# A Nanobody against a MaoC Family Dehydratase

The surface that this nanobody covered, on a MaoC family dehydratase from Actinomycetota, combined short helical stretches with neighboring loops. The helices presented both nonpolar and charged side chains, while the loops offered several prolines, a phenylalanine and exposed backbone groups.

Target sequence: MAVRVVDGVQGLRELVGETIGPSDPIEITQQRIDAYADVCGDYQWIHTDPERAADQSPFGKTIAHGNLTLSLVEGIRLTLLEQRGVKMGINYGFEKIRYPAPVPVDSKLIGTVEIASVEDLGGGWWHVVSRFDLRVEGAEKPSCVAESVTRLLADE

Starting nanobody sequence: QVQLQESGGGLVQAGGSLRLSCAASGRTDSIYVTGWFRQAPGTEREFVAAIVWDTGATYYADSVKGRFTISIDKAKNTVYLQMNSLKPEDTAVYYCAALAETDRGEWETYWGQGTQVTVSS

Modelled complex:
Amino acid sequence: MAVRVVDGVQGLRELVGETIGPSDPIEITQQRIDAYADVCGDYQWIHTDPERAADQSPFGKTIAHGNLTLSLVEGIRLTLLEQRGVKMGINYGFEKIRYPAPVPVDSKLIGTVEIASVEDLGGGWWHVVSRFDLRVEGAEKPSCVAESVTRLLADE
Amino acid sequence: QVQLQESGGGLVQAGGSLRLSCAASGRTDSIYVTGWFRQAPGTEREFVAAIVWDTGATYYADSVKGRFTISIDKAKNTVYLQMNSLKPEDTAVYYCAALAETDRGEWETYWGQGTQVTVSS
């Protein structure tokens, strides 16, 4: 998958409204879910107990933590966009996060990103909102919708 | 707590249709997803279909995909399983199950009592 090269903050402004992607599929294995449980401390049976999930989960298998799916947005961005012409970027937060559909274990996630807005803050700083859509391959509904906020210091 | 009541089972000829209902009561605003399972004598309980309450996202076992449709009427707190093109191997007790968050923030599954579906040749 070829990376879209973005030249300076002006290049980002030119992308506003354009959907970039899809990413290569990301497989959500039980090993990945268990590793995320170790990171975040959420060991609830719906995520980490395959035997109980097979018996008692309405999905018949474990599901990923919603925040695990959210955590993939930066990695997906890095595979889709190469930002040039900036001195630094700060992960400032999120405007909106939603988890419309769970991700059953062994699903493959597909991601896209759209630059929703690019706002001049002055002093060379810019406020960039990027909208991510992550979904199980072939699904009609996303598993995560996130509006990620990055503040960029332009190189100029 | 969540209570579930299934209905709509019965005897049907192969190729026929049935619609199962799963009516929820109690703390229904805590329900995340409702699913259907089935179990025939001498077999393990198997997943059939599930639907997310908030969004309507659906999931199906391969053995029923294209024949069964799960849906929800949020106003009635009821999940339906429309079963078309029924086969003798669909014969089982069908259970609905709801995954809901307790008032202590823990996830629990609540089960109905089951409804018998019998598909004759």

Residues are numbered sequentially along each chain, without an antibody numbering scheme. Every structure and every effect on binding described here was predicted by computation, not measured.

In the starting model, the target's Pro58 and Phe59 lay against the binder's Val33 and Phe47. The binder's CDR2 covered the target loop from Pro100 to Pro104, and its CDR3 reached the helical residues Trp45, Ile46, Arg52 and Gln56. Each mutant was made from the best design up to that point, called the current lead, and compared with it.

## 1. Tyrosine 32 to glycine

The first mutation changed the binder's tyrosine 32 to glycine, removing a CDR1 ring that rested on the target's Pro102. The predicted effect was negative. No reliable binding geometry emerged for the mutant, and the starting design remained the lead. Glycine allows unusual backbone freedom, so it may have loosened CDR1.

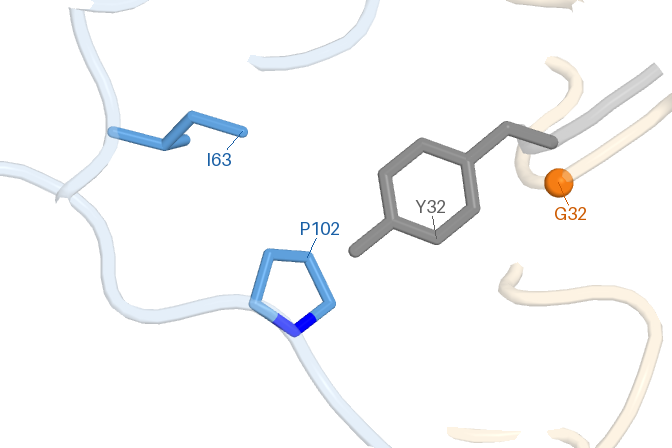
Tyrosine 32 to glycine near the target's Ile63 and Pro102, with the old side chain in gray, the new one in orange and target residues in blue. The close-ups each come from a single predicted structure, whose polar contacts are dashed; only those that persist from model to model count as bonds in the text.

## 2. Glutamate 106 to histidine

In CDR3, glutamate 106, which only grazed the target's Gln44, was changed to histidine. Predicted binding was essentially unchanged, and the mutation was not kept. Histidine made the same marginal contact, suggesting that this position lay too far toward the edge for its charge to matter much.

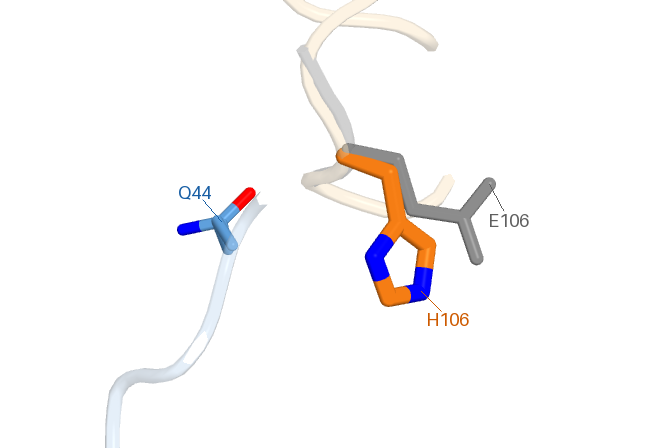
Glutamate 106 to histidine beside the target's Gln44.

## 3. Tyrosine 59 to phenylalanine

The binder's Tyr59, in CDR2, lay against the target's Phe59, Pro102 and Pro104 and hydrogen-bonded to the backbone of Pro102. Changing tyrosine 59 to phenylalanine was computed to be about neutral, so tyrosine stayed. The new ring kept the nonpolar contacts but lacked the hydrogen bond. The ring therefore seemed to contribute more than the hydroxyl.

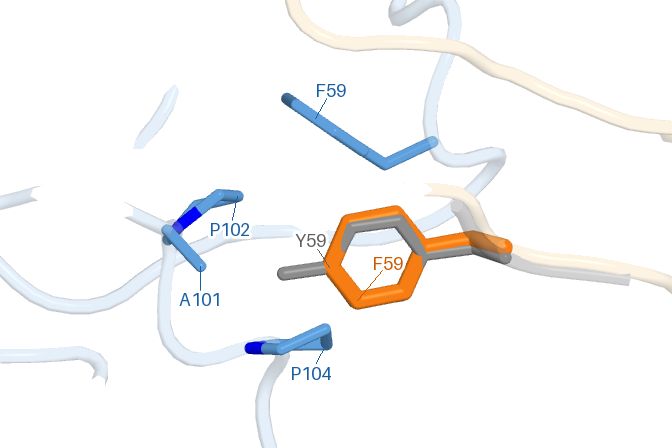
Tyrosine 59 to phenylalanine, with the target's Phe59, Ala101, Pro102 and Pro104.

## 4. Alanine 50 to glycine

This mutant changed alanine 50 to glycine, deleting a CDR2 methyl group that touched the target's Phe59. The result was a predicted gain, and the mutant became the current lead.

Gly50 itself only brushed the target's Pro58, but contacts shifted elsewhere. The binder's Tyr32 reached the target's Phe59, and its Phe37 gave up the target's Gly60 while meeting Asp55 and Gln56. Removing the methyl may have let the protruding target loop settle more comfortably against the nanobody.

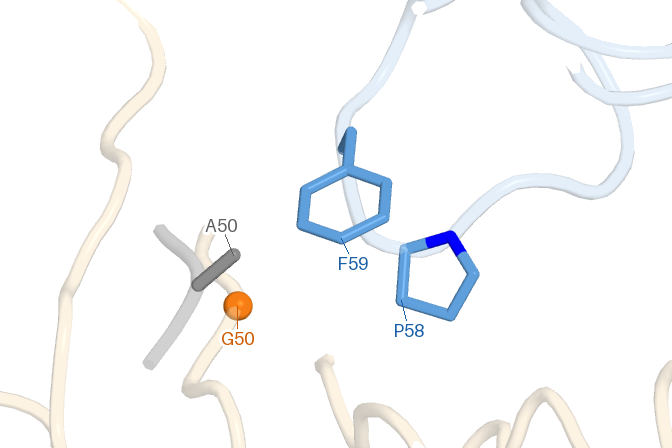
Alanine 50 to glycine beside the target's Pro58 and Phe59.

## 5. Valine 33 to methionine

Val33 of CDR1 sat against the target's Pro58 and Phe59. Lengthening it, from valine 33 to methionine, was expected to hurt binding, and the lead was unchanged. Methionine touched the same residues, so the contacts alone did not explain the loss. Its longer chain may have been cramped against the target loop.

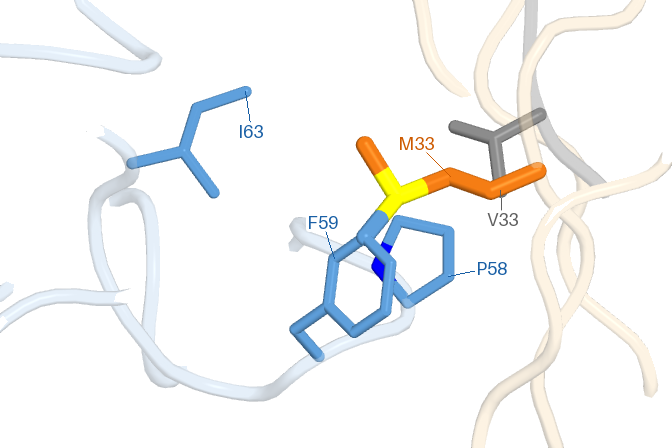
Valine 33 to methionine, with the target's Pro58, Phe59 and Ile63.

## 6. Threonine 34 to valine

The adjacent CDR1 residue made only slight contact with the target's Pro58. The mutation, threonine 34 to valine, exchanged a hydroxyl for a methyl with little change in shape. It was computed to be unfavorable and was dropped. Valine made the same faint contact, leaving no evident cause at the interface. The hydroxyl may have served the nanobody's own structure.

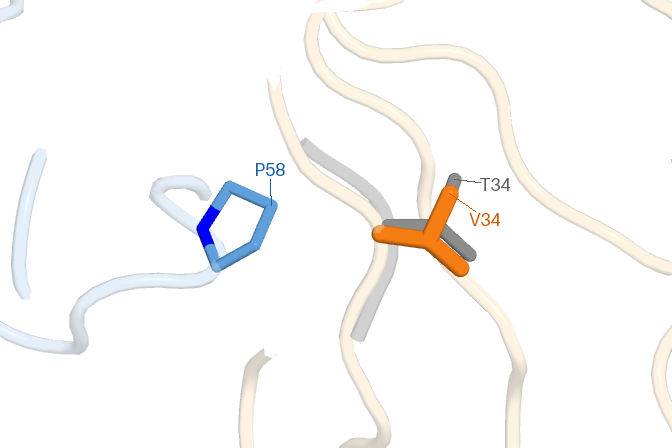
Threonine 34 to valine near the target's Pro58.

## 7. Leucine 99 to methionine

Leu99 of CDR3 nestled among the target's Trp45, Ile46 and Pro58. Changing leucine 99 to methionine brought a predicted loss, so leucine was retained.

Methionine kept Pro58 and reached the target's Phe59, but left Trp45 and Ile46. The hydrogen bonds from the binder's Thr55 and Tyr59 to the backbones of the target's Pro100 and Pro102 disappeared, as did the salt bridge between the binder's Glu108 and the target's Arg52. Branched leucine apparently fitted this patch in a way that kept the wider interface aligned.

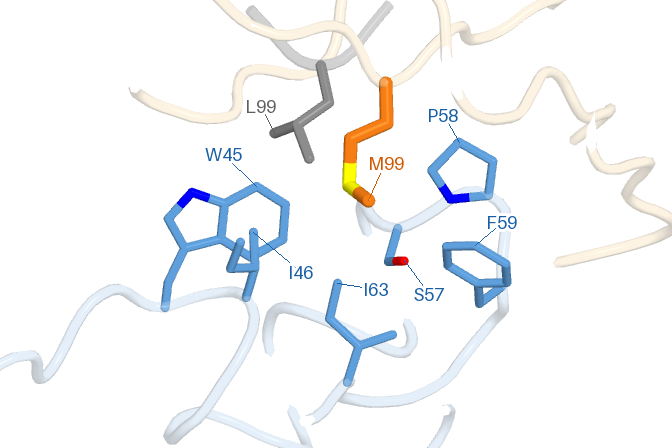
Leucine 99 to methionine, with target residues including Trp45, Ile46, Pro58 and Phe59.

## 8. Valine 33 to phenylalanine

The next mutation, valine 33 to phenylalanine, put an aromatic ring where the binder's valine met the target's Pro58 and Phe59. Its predicted effect was strongly negative, and it was discarded. The mutant could not be placed on the target with any certainty. Together with the methionine result, this suggested a tight space in which a rigid ring was harder to accommodate than a flexible chain.

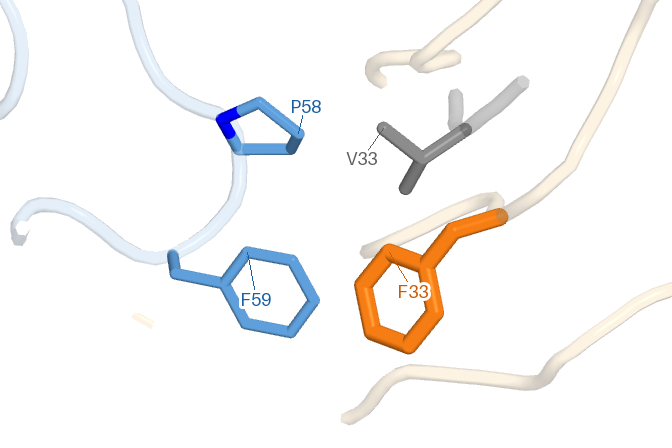
Valine 33 to phenylalanine beside the target's Pro58 and Phe59.

## 9. Alanine 97 to methionine

At the base of CDR3, alanine 97, which just reached the target's Pro58, was changed to methionine. A large loss was predicted, and the lead stood. Again the modelling gave no dependable complex. The slight contact of alanine did not necessarily mean spare room, and methionine probably crowded either the target loop or neighboring binder residues.

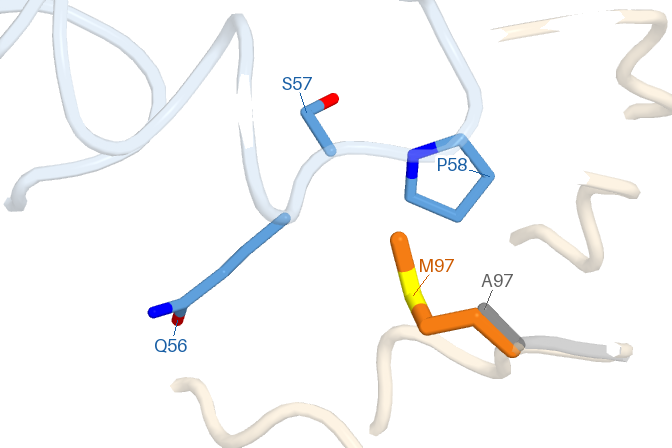
Alanine 97 to methionine, overlaid on the lead's pose, with the target's Gln56, Ser57 and Pro58.

## 10. Valine 33 to alanine

Changing valine 33 to alanine shortened the CDR1 side chain facing the target's Pro58 and Phe59. This was computed to be favorable, and the mutant, which also carried Gly50, became the current lead.

Alanine still touched both target residues. Predicted binding at this position thus followed size, with alanine ahead of valine, methionine behind it and phenylalanine far behind. A methyl group was apparently enough to make contact while leaving room for the loop.

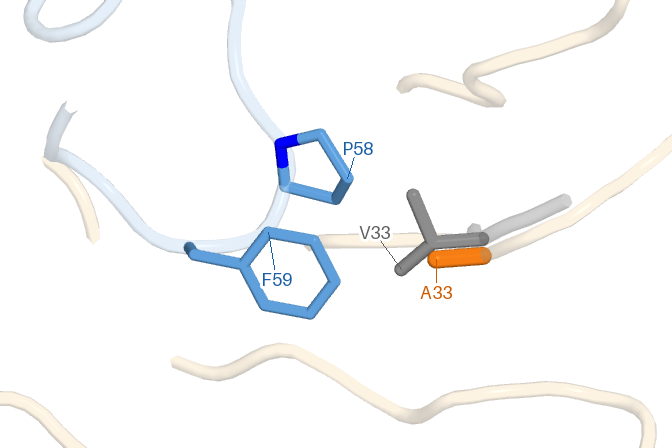
Valine 33 to alanine beside the target's Pro58 and Phe59.

## 11. Tyrosine 59 to lysine

In CDR2, tyrosine 59 to lysine put a flexible, charged chain in place of the ring that spanned the target's Phe59, Pro102 and Pro104. The mutation was expected to hurt binding and was not carried forward.

Lysine kept Phe59 and Pro104 but lost both the packing and the hydrogen bond with Pro102, and the binder's Val52 also came away from that proline. The new charge lay close to the target's Lys61. Since phenylalanine had managed without the hydrogen bond, poorer packing and charge repulsion were the likelier causes.

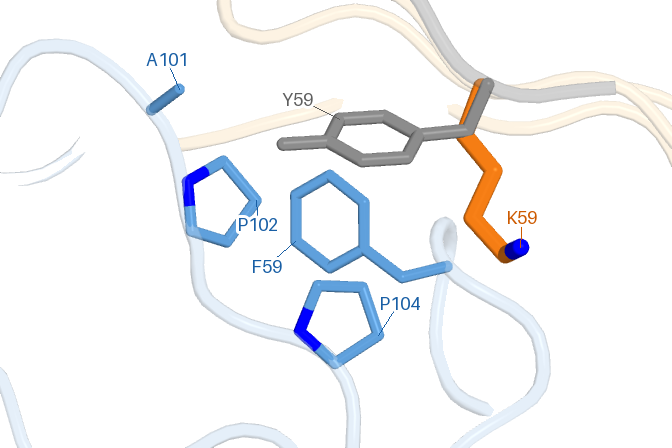
Tyrosine 59 to lysine, with the target's Phe59, Ala101, Pro102 and Pro104.

## 12. Tryptophan 107 to leucine

Trp107 of CDR3 leaned on the target's Ile46, and its backbone hydrogen-bonded to the target's Trp45. For tryptophan 107 to leucine, the predicted effect was positive. The mutation joined Ala33 and Gly50 in a new lead.

Leucine preserved both interactions and also settled against the target's Gln44. A smaller aliphatic side chain probably matched this surface better than the broad indole, while the backbone hydrogen bond needed no particular side chain.

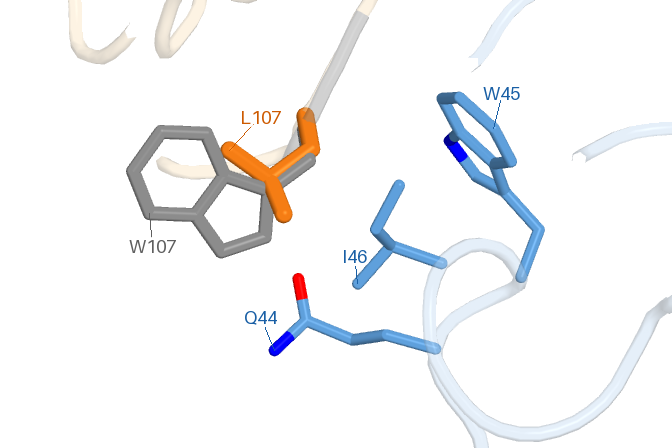
Tryptophan 107 to leucine, with the target's Gln44, Trp45 and Ile46.

## 13. Leucine 99 to asparagine

The mutation of leucine 99 to asparagine placed a polar group of similar shape in the CDR3 position facing the target's Trp45, Ile46 and Pro58. It was computed to be highly unfavorable, and leucine stayed.

Asparagine kept only Pro58, and the backbone hydrogen bond from the binder's Leu107 to the target's Trp45 was lost. An amide is costly to strip of water and gains little from nonpolar neighbors. Taken with the methionine mutant, this implied that both shape and hydrophobicity mattered here.

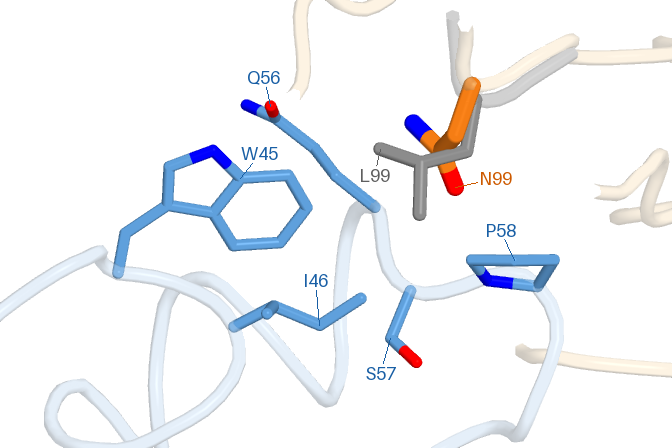
Leucine 99 to asparagine, with target residues including Trp45, Ile46 and Pro58.

## 14. Tyrosine 32 to glutamate

In the current lead, Tyr32 of CDR1 rested on the target's Phe59. Changing tyrosine 32 to glutamate made no appreciable difference to predicted binding, and the lead was kept. Glutamate formed no persistent contact with the target, so the ring appeared dispensable. The earlier loss with glycine may therefore have reflected backbone flexibility, although that mutant was made from a different lead.

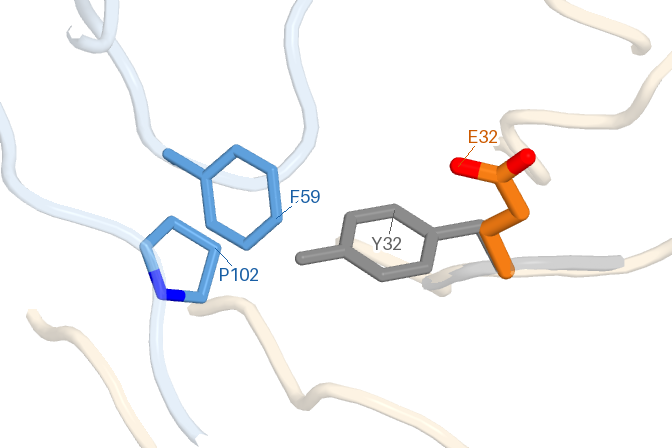
Tyrosine 32 to glutamate, with the target's Phe59 and Pro102.

## 15. Tyrosine 59 to tryptophan

The change from tyrosine 59 to tryptophan enlarged the CDR2 ring lying against the target's Phe59, Pro102 and Pro104. The outcome was a predicted loss, and tyrosine was retained. Tryptophan touched the same residues without the hydrogen bond to Pro102. Phenylalanine had lacked that bond at no clear cost, so the bulk or shape of the indole was the more plausible cause.

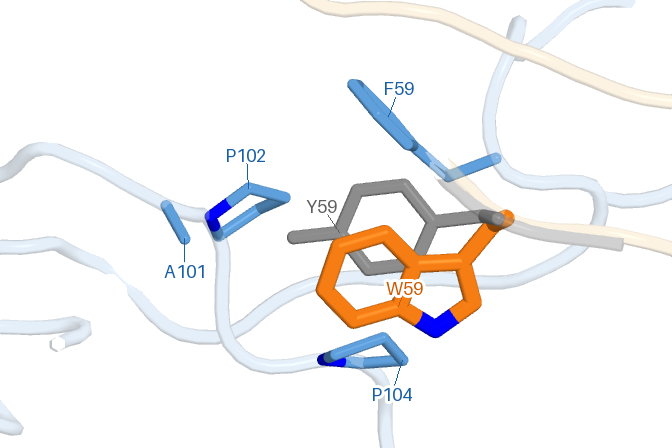
Tyrosine 59 to tryptophan, with the target's Phe59, Ala101, Pro102 and Pro104.

## The final design

The best design was mutant 12, which combined valine 33 to alanine, alanine 50 to glycine and tryptophan 107 to leucine. Its predicted binding was far better than that of the starting nanobody, and its interface was modelled with confidence.

Final nanobody sequence: QVQLQESGGGLVQAGGSLRLSCAASGRTDSIYATGWFRQAPGTEREFVAGIVWDTGATYYADSVKGRFTISIDKAKNTVYLQMNSLKPEDTAVYYCAALAETDRGELETYWGQGTQVTVSS

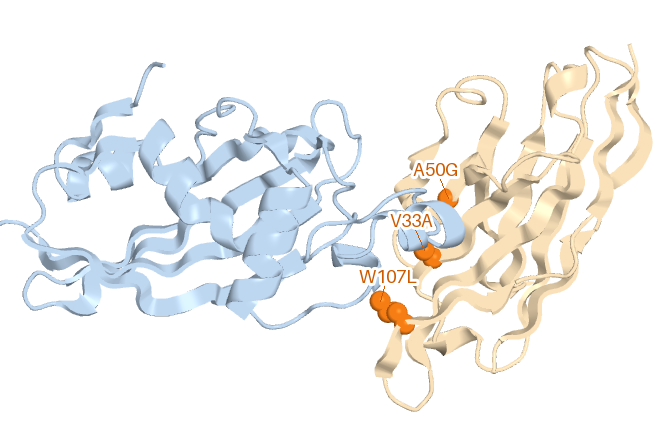
The final complex, with the target in pale blue, the binder in pale orange and the side chains that differ from the start as orange spheres.

## What the target wanted from a binder

Above all, the predictions favored room for the target's Pro58 and Phe59, provided by small residues at binder positions 33, 50 and 97. On the flank formed by the target's Trp45 and Ile46, they favored leucine at binder positions 99 and 107. Against the target's Pro102 and Pro104, they favored a single aromatic ring at binder position 59, either tyrosine or phenylalanine.

The final model also held salt bridges from the binder's Arg45 and Glu108 to the target's Asp55 and Arg52, respectively, and hydrogen bonds from the binder's Thr55 and Thr109 to the target backbone. The binder's Phe37, Phe47 and Trp111 added framework packing. None of these residues was mutated, so their individual importance remained untested.

Binder positions 32 and 106 each tolerated a change of charge. The choices to avoid, according to the predictions, were bulk at 33 or 97, methionine or asparagine at 99, lysine or tryptophan at 59, glycine at 32 and valine at 34.